# Designing a minibinder against a bacterial DUF2241 domain-containing protein

Target sequence: MVAETDLTVLLKNLNPVASSENYVFTTLPANKLTNTLVSAAKGMFQEREGTTLILPLAAAKQAELQFEGCYRCITCEVHSSLEAVGMTAAMSSALGKAGISANVVAAYYHDHIFVPFENVDLALEVLASLSH

Starting binder sequence: GKMTALELLQRLQELKEKYGGAEISWMRLPDPDDPDAFAVIVSGPNISREERKKAAEEALEILREFFRSNQ

Co-folded model of the target and the binder:
């Protein structure tokens, strides 16, 4: 075999899976973080403005937090840091062409894509089309 | 007992300082066989690949301690 395009293999094995839960992003100062909120969080990011949590919608509502928008998380199951660079660009480009505002969290082993909840079915369709 | 959220932040801040100011973030992974599965993200301009791995491993241990003590 001459070098097979690893990106083509990665896109064939993308396997995007959408969360059943809705998530929100909220940024809080350190003194507003509670064990309950952090234990409920899907993710936590340290930023200059404070600590950003990715929370299930229900947890954010129960804590009476302010947030904008509502998102579903699409997780791609394919692995590799080398191929993830090209894969992330392909996914972001395709979603952008479809007019979907996506927040991509590129973890070391998996990409997690947060899309507005109303766009999740279209986003899955767009990402699935990359595997052909 | 429990590790508090403020204690978690403090320990992660100490890792940030230890590793040249690298930002440490995390997400829970959907693994039905491992409720303590995390992706740990370490980013910064002044951290080598080996240091990123060490920082992530140390952060993972802190995260597991927090979540186990709060369950």
């Amino acid at each position: 075999m001459v070098a097979e395009t690893d990106l083509t293999v990665l896109l064939k094995n993308l396997n995007p899976v959408a969360s059943s839960e809705n998530y929100v992003f909220t940024t809080l100062p350190a003194n507003k973080l509670t064990n309950t909120l952090v234990s409920a969080a899907k993710g936590m990011f340290q930023e200059r403005e404070g600590t950003t949590l990715i929370l299930p919608l229900a947890a954010a509502k129960q804590a009476e937090l302010q947030f904008e928008g509502c998102y579903r998380c699409i997780t791609c199951e394919v692995h590799s840091s080398l191929e993830a660079v090209g894969m992330t660009a392909a996914m972001s480009s395709a979603l952008g062409k479809a007019g979907i505002s996506a927040n991509v969290v590129a973890a070391y082993y998996h990409d997690h894509i947060f899309v507005p909840f109303e766009n999740v079915d279209l986003a899955l369709e767009v990402l699935a089309s990359l595997s052909h | 007992g429990k590790m508090t959220a403020l204690e978690l932040l403090q320990r992660l801040q100490e890792l940030k300082e230890k590793y040249g100011g690298a930002e440490i973030s995390w997400m829970r992974l959907p693994d039905p066989d491992d409720p303590d599965a995390f992706a740990v993200i370490v980013s910064g301009p002044n951290i080598s690949r080996e240091e990123r791995k060490k920082a992530a491993e140390e952060a993972l241990e802190i995260l597991r301690e927090f979540f186990r003590s709060n369950q």

All structures and changes in binding described here are computed predictions, and none has been confirmed by measurement.

## Step 1: A5→I/L9→V

Both positions lie in the binder's first helix. A5 rests against target L33, T34 and V38, with a backbone hydrogen bond to N35, while L9 reaches target A30, L33 and M44.

At a glance, the prediction is that this pair hurts binding badly, so the starting design remains the current lead. I5 keeps alanine's contacts, but V9 loses steady contact. Valine may be too short, and both β-branched residues suit a helix less well.

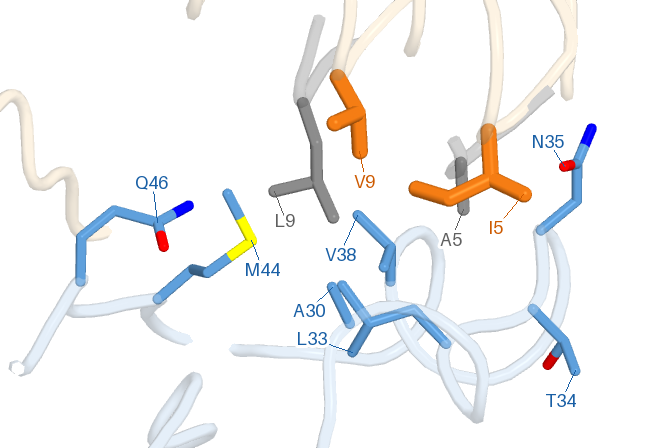
A5→I/L9→V near target L33, V38 and M44, with old side chains gray, new ones orange and target residues blue. In every panel, a dashed line is a polar contact in that particular model; the discussion ignores those that don't recur across predictions.

## Step 2: K2→Q/A5→T/L8→F/R28→Q

Binder loop residue K2 grazes target N35. In the first helix, A5 meets target L33, T34, N35 and V38, and L8 brushes V38 and M44. R28, on the first strand, lies against target K42 and pairs with its backbone.

Following these substitutions, the binder is expected to hold much less tightly. Q28 keeps the pairing, F8 meets target V38 and T5 hydrogen-bonds to N35. However, T5 leaves target L33 and T34, and binder L9 leaves A30 and M44, suggesting a displaced helix.

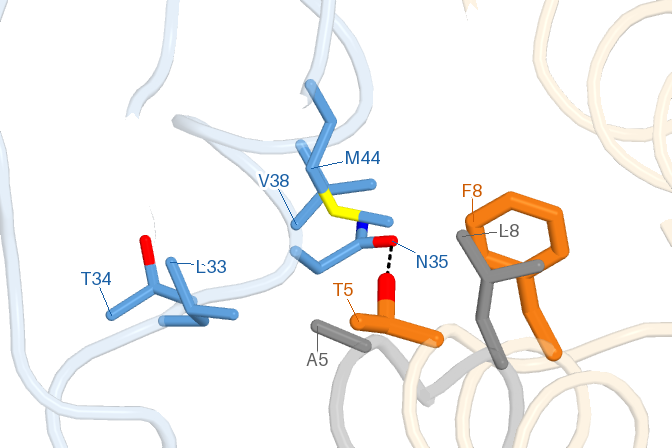
A5→T/L8→F beside target L33, N35 and V38.

## Step 3: L9→F/F66→L

Binder L9 touches target A30, L33 and M44, while F66, in the second helix, covers target N35 and V38.

The predicted verdict is a severely impaired binder. F9 reaches only target A30, L66 has no steady contact, and binder N70 lets go of N35. Both substitutions preserve hydrophobicity, so shape is probably the problem.

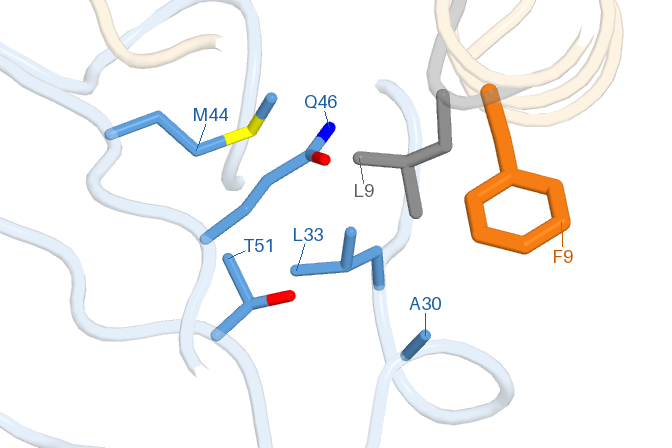
L9→F near target A30, L33 and M44.

## Step 4: M27→F/L29→E/D36→F/A39→S

On the binder's first strand, M27 contacts target K42, G43, F45, V105, H112 and F114. Loop residue L29 skims target H112, loop residue D36 has no steady partner, and second-strand A39 skims target A107.

This set seems to help binding in the prediction and becomes the current lead. F27 sits against target K42, I54 and F114, and E29 hydrogen-bonds to H112. Binder F36 and S39 contribute little contact. A ring in a largely nonpolar patch and a polar partner for histidine are plausible gains, though neither is isolated.

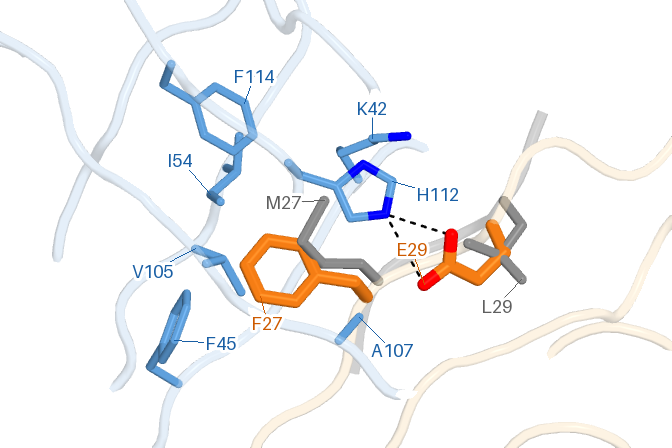
M27→F/L29→E among target K42, I54, H112 and F114.

## Step 5: A5→Y/F27→W

Binder A5 sits against target L33 and T34, and F27 against target K42, I54 and F114.

With both enlarged, binding is predicted to be far weaker than the current lead's. The complex cannot be placed reliably, so crowding at either site is only a guess.

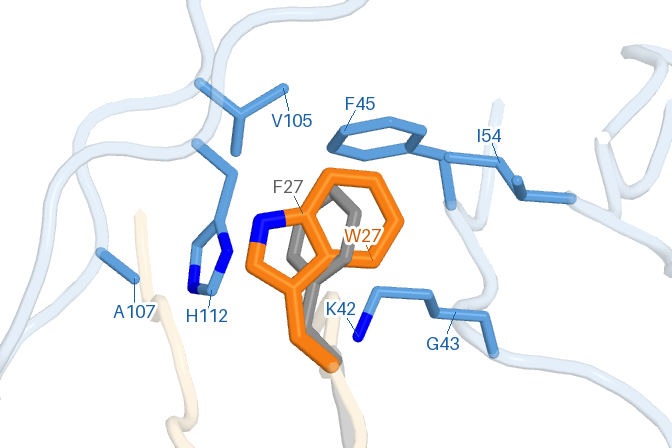
F27→W near target K42, I54 and V105.

## Step 6: L9→F/F27→Y/F66→M/N70→H

Binder L9 contacts target A30, L33 and M44, and F27 contacts K42, I54 and F114. On the second helix, F66 covers target N35 and V38, and N70 hydrogen-bonds to N35.

The computed verdict is a greatly impaired binder. F9 again retains only target A30, Y27 trades F114 for V105, M66 leaves N35, and H70 touches N35 without the hydrogen bond. Weaker anchoring of both helices may explain the loss.

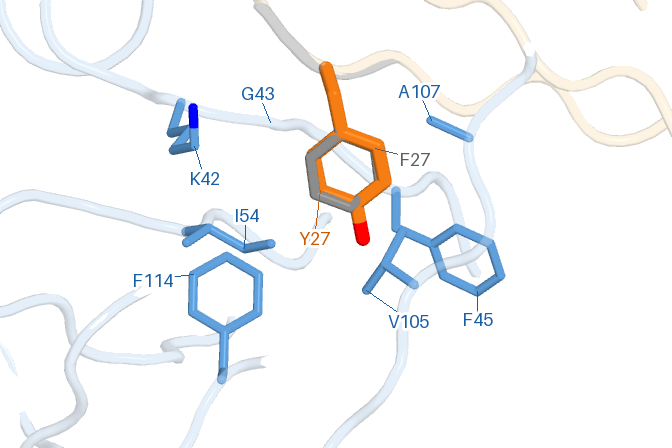
F27→Y near target K42, I54, V105 and F114.

## Step 7: M3→Q/E23→T/F27→Y/R28→Q

The backbone of binder loop residue M3 bonds to target N35. Along the first strand, E23 grazes target Q46, F27 meets K42, I54 and F114, and R28 lies along K42, hydrogen-bonding to it and to the backbone of target S39.

These changes look very damaging to predicted binding. Q3 and T23 behave as before, and Y27 even adds a hydrogen bond to target H112. Q28 keeps the strand pairing and bonds to target A41, but gives up the S39 bond and the packing on K42. Losing arginine's reach, or placing a hydroxyl in a nonpolar patch, could be responsible.

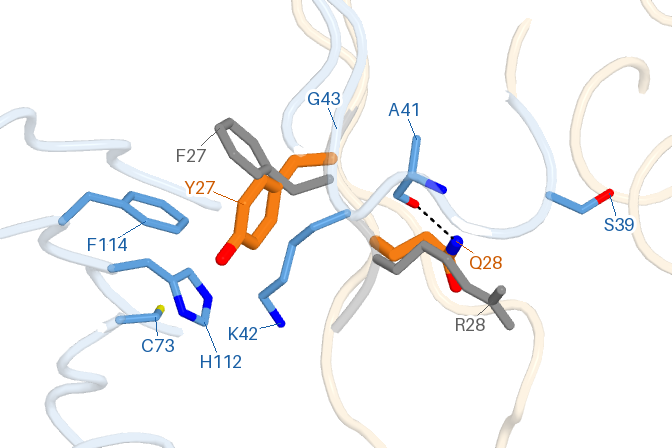
F27→Y/R28→Q beside target S39, K42 and H112.

## Step 8: L12→A/R28→Y/E29→Q/F67→L

Binder L12, in the first helix, has no steady target contact. R28 engages target S39 and K42, E29 bonds to H112, and second-helix F67 rests on target S39.

After these substitutions, the binder is expected to attach far less tightly. No trustworthy arrangement emerges, leaving the cause unresolved among the interface changes and a possible disturbance of the binder's own fold.

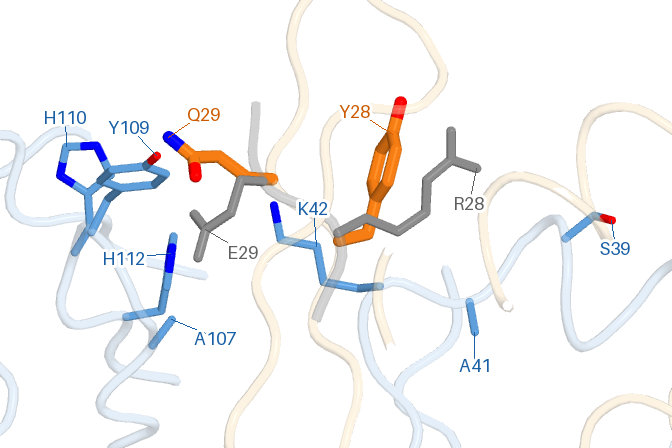
R28→Y/E29→Q near target S39, K42 and H112.

## Step 9: L8→A/W26→Y

Binder L8 brushes target V38. W26, on the first strand, covers target V38, G43 and M44 and pairs with the M44 backbone.

The verdict from prediction is a heavily impaired binder. Y26 preserves the pairing, but neither new residue holds target V38, and the first helix loses contacts with A30 and L33. The smaller side chains may leave a gap where helix and strand meet the target.

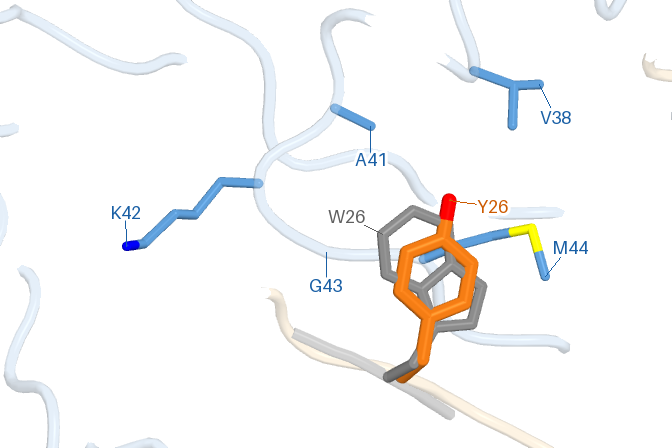
W26→Y beside target V38, G43 and M44.

## Step 10: S25→D/I41→F

Binder S25, on the first strand, touches target F45, while I41, on the second, only just reaches target V105.

This pair appears to help predicted binding and becomes the current lead. D25 keeps the F45 contact and hydrogen-bonds to the backbone of target Q46. F41 spreads across target F45, V105 and A107. Either the polar anchor or the broader nonpolar cover could supply the gain.

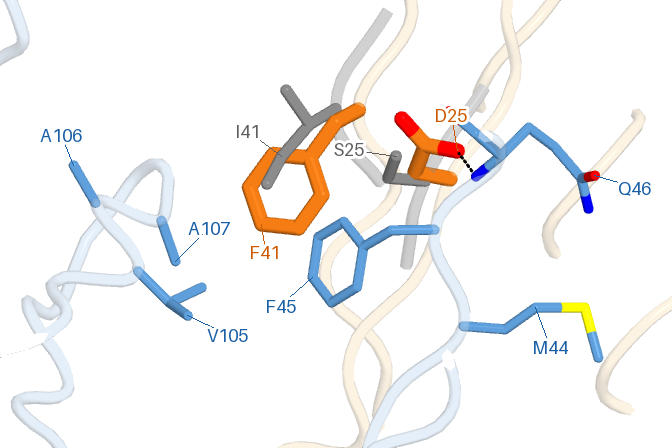
S25→D/I41→F near target F45, Q46, V105 and A107.

## Step 11: D25→L/R28→K

Binder D25 touches target F45 and bonds to the Q46 backbone, while R28 pairs with and lies against target K42.

Following this change, the binder is predicted to hold less tightly. L25 stays on F45, but its side chain cannot hydrogen-bond. K28 keeps the backbone bonds yet no longer packs against K42, hinting that positive charge alone does not replace arginine.

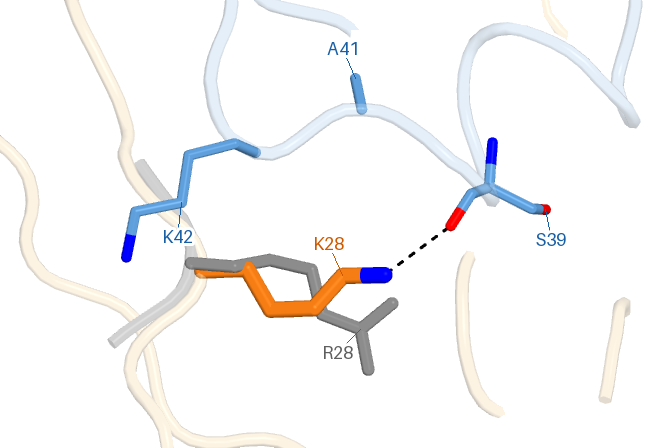
R28→K beside target S39, A41 and K42.

## Step 12: A22→S/E57→A

Neither binder A22, in a loop, nor E57, in the second helix, steadily touches the target.

The computed verdict is an equivalent binder, and the current lead stays. The replacements also remain clear of the target, which probably explains the tolerance.

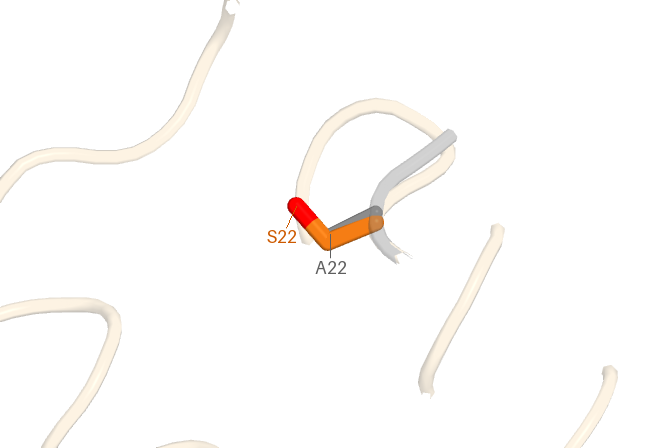
A22→S, with no target residue close enough to be drawn.

## Step 13: S39→D/F67→Y

The binder's S39 lightly touches target A107 and Y108, while F67 rests on the target's own S39.

The prediction suggests that this pair hurts binding greatly. Yet D39 settles against target A107, and Y67 adds packing and a backbone hydrogen bond at V38. The contacts do not explain the loss, although stripping water from the new polar groups could be costly.

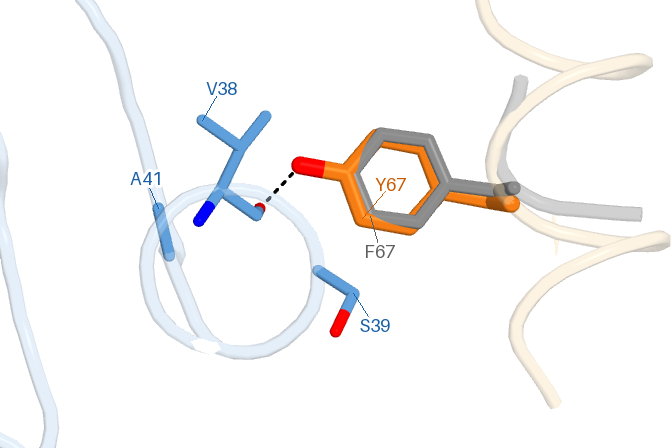
F67→Y near target V38, S39 and A41.

## Step 14: D25→N/F27→M

Binder D25 engages target F45 and the Q46 backbone. F27 now contacts target K42, I54, V105, H112 and F114.

With these substitutions, the binder is expected to hold about as tightly as the current lead, which is retained. N25 preserves the hydrogen bond, so a negative charge seems unnecessary. M27 covers much the same patch, exchanging target I54 for G43.

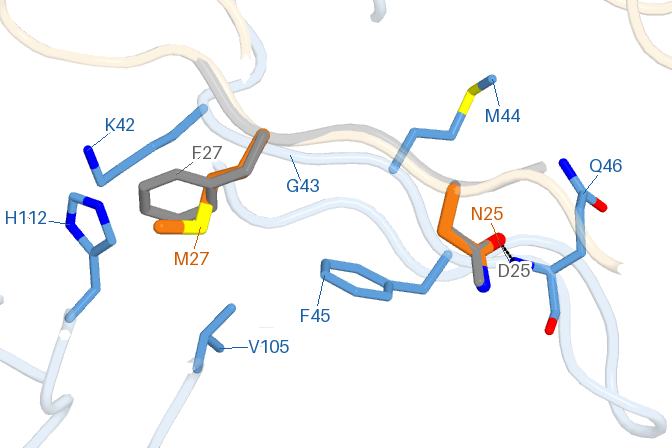
F27→M/D25→N near target K42, F45, Q46 and V105.

## Step 15: D25→I/F27→Q/P30→N/F41→L

Binder D25 bonds to target Q46, F27 occupies the patch around I54 and F114, loop residue P30 touches H112, and F41 covers F45, V105 and A107.

The predicted verdict is a drastically impaired binder, with no dependable model of the complex. Losing a hydrogen-bond acceptor, making position 27 polar and loosening the loop are all possible causes.

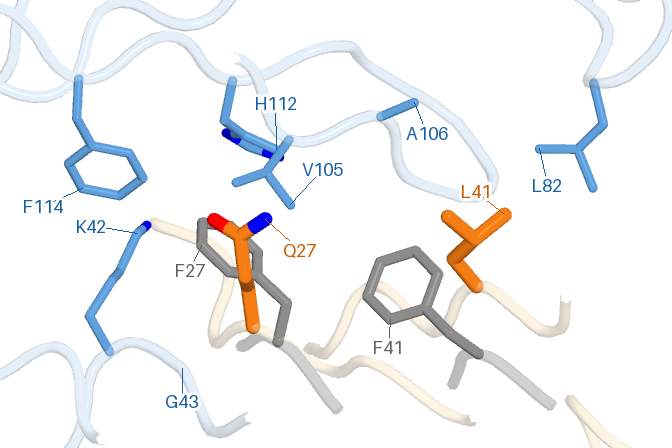
F27→Q/F41→L near target K42, V105 and F114.

## Step 16: F27→M/F41→I

The binder's F27 and F41 both touch target V105, with F27 extending to K42, I54, H112 and F114, and F41 to F45 and A107.

This pair seems binding-neutral in the prediction, so the current lead is unchanged. I41 touches only target F45, but M27 keeps phenylalanine's contacts and adds F45. Flexible methionine may compensate for the smaller neighbor, or neither ring may be essential.

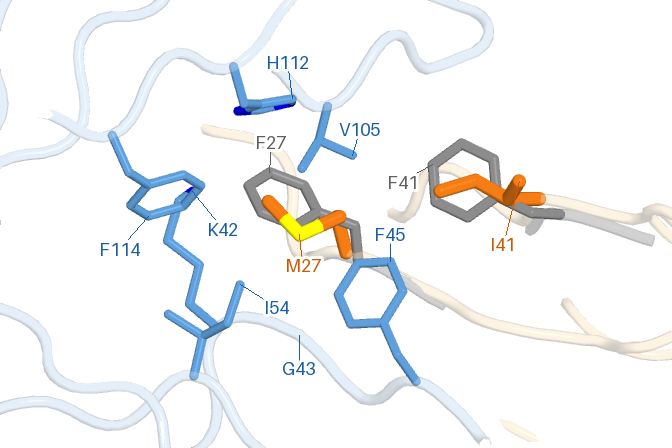
F27→M/F41→I among target F45, I54, V105 and F114.

## What this target wants from a binder

The best design comes from step 10 and carries S25→D/M27→F/L29→E/D36→F/A39→S/I41→F. It is predicted to bind better than the start, with a confidently modelled interface.

Final binder sequence: GKMTALELLQRLQELKEKYGGAEIDWFREPDPDDPFAFSVFVSGPNISREERKKAAEEALEILREFFRSNQ

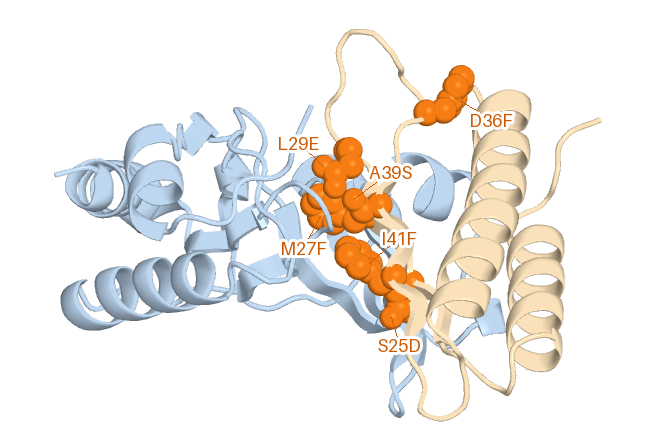
The final complex, with the target pale blue, the binder pale orange and side chains that differ from the start as orange spheres.

The predictions favor a binder strand whose W26 and R28 pair with the backbone of target M44 and K42. Position 27 suits phenylalanine or methionine against target V105, F114 and their neighbors, with phenylalanine, or isoleucine alongside M27, at position 41. At the edges, aspartate or asparagine at 25 bonds to target Q46, and glutamate at 29 can bond to H112.

Against the target's L33 to S39 stretch, they favor keeping the binder's small A5, aliphatic L9, aromatic F66 and F67, and hydrogen-bonding N70.

Every step changes several residues, so the warnings are provisional. Designs are predicted to suffer when they resize those helix residues, replace W26 or R28, put a nonpolar side chain at 25, or put tyrosine, tryptophan or glutamine at 27. An added hydrogen bond does not by itself ensure better predicted binding.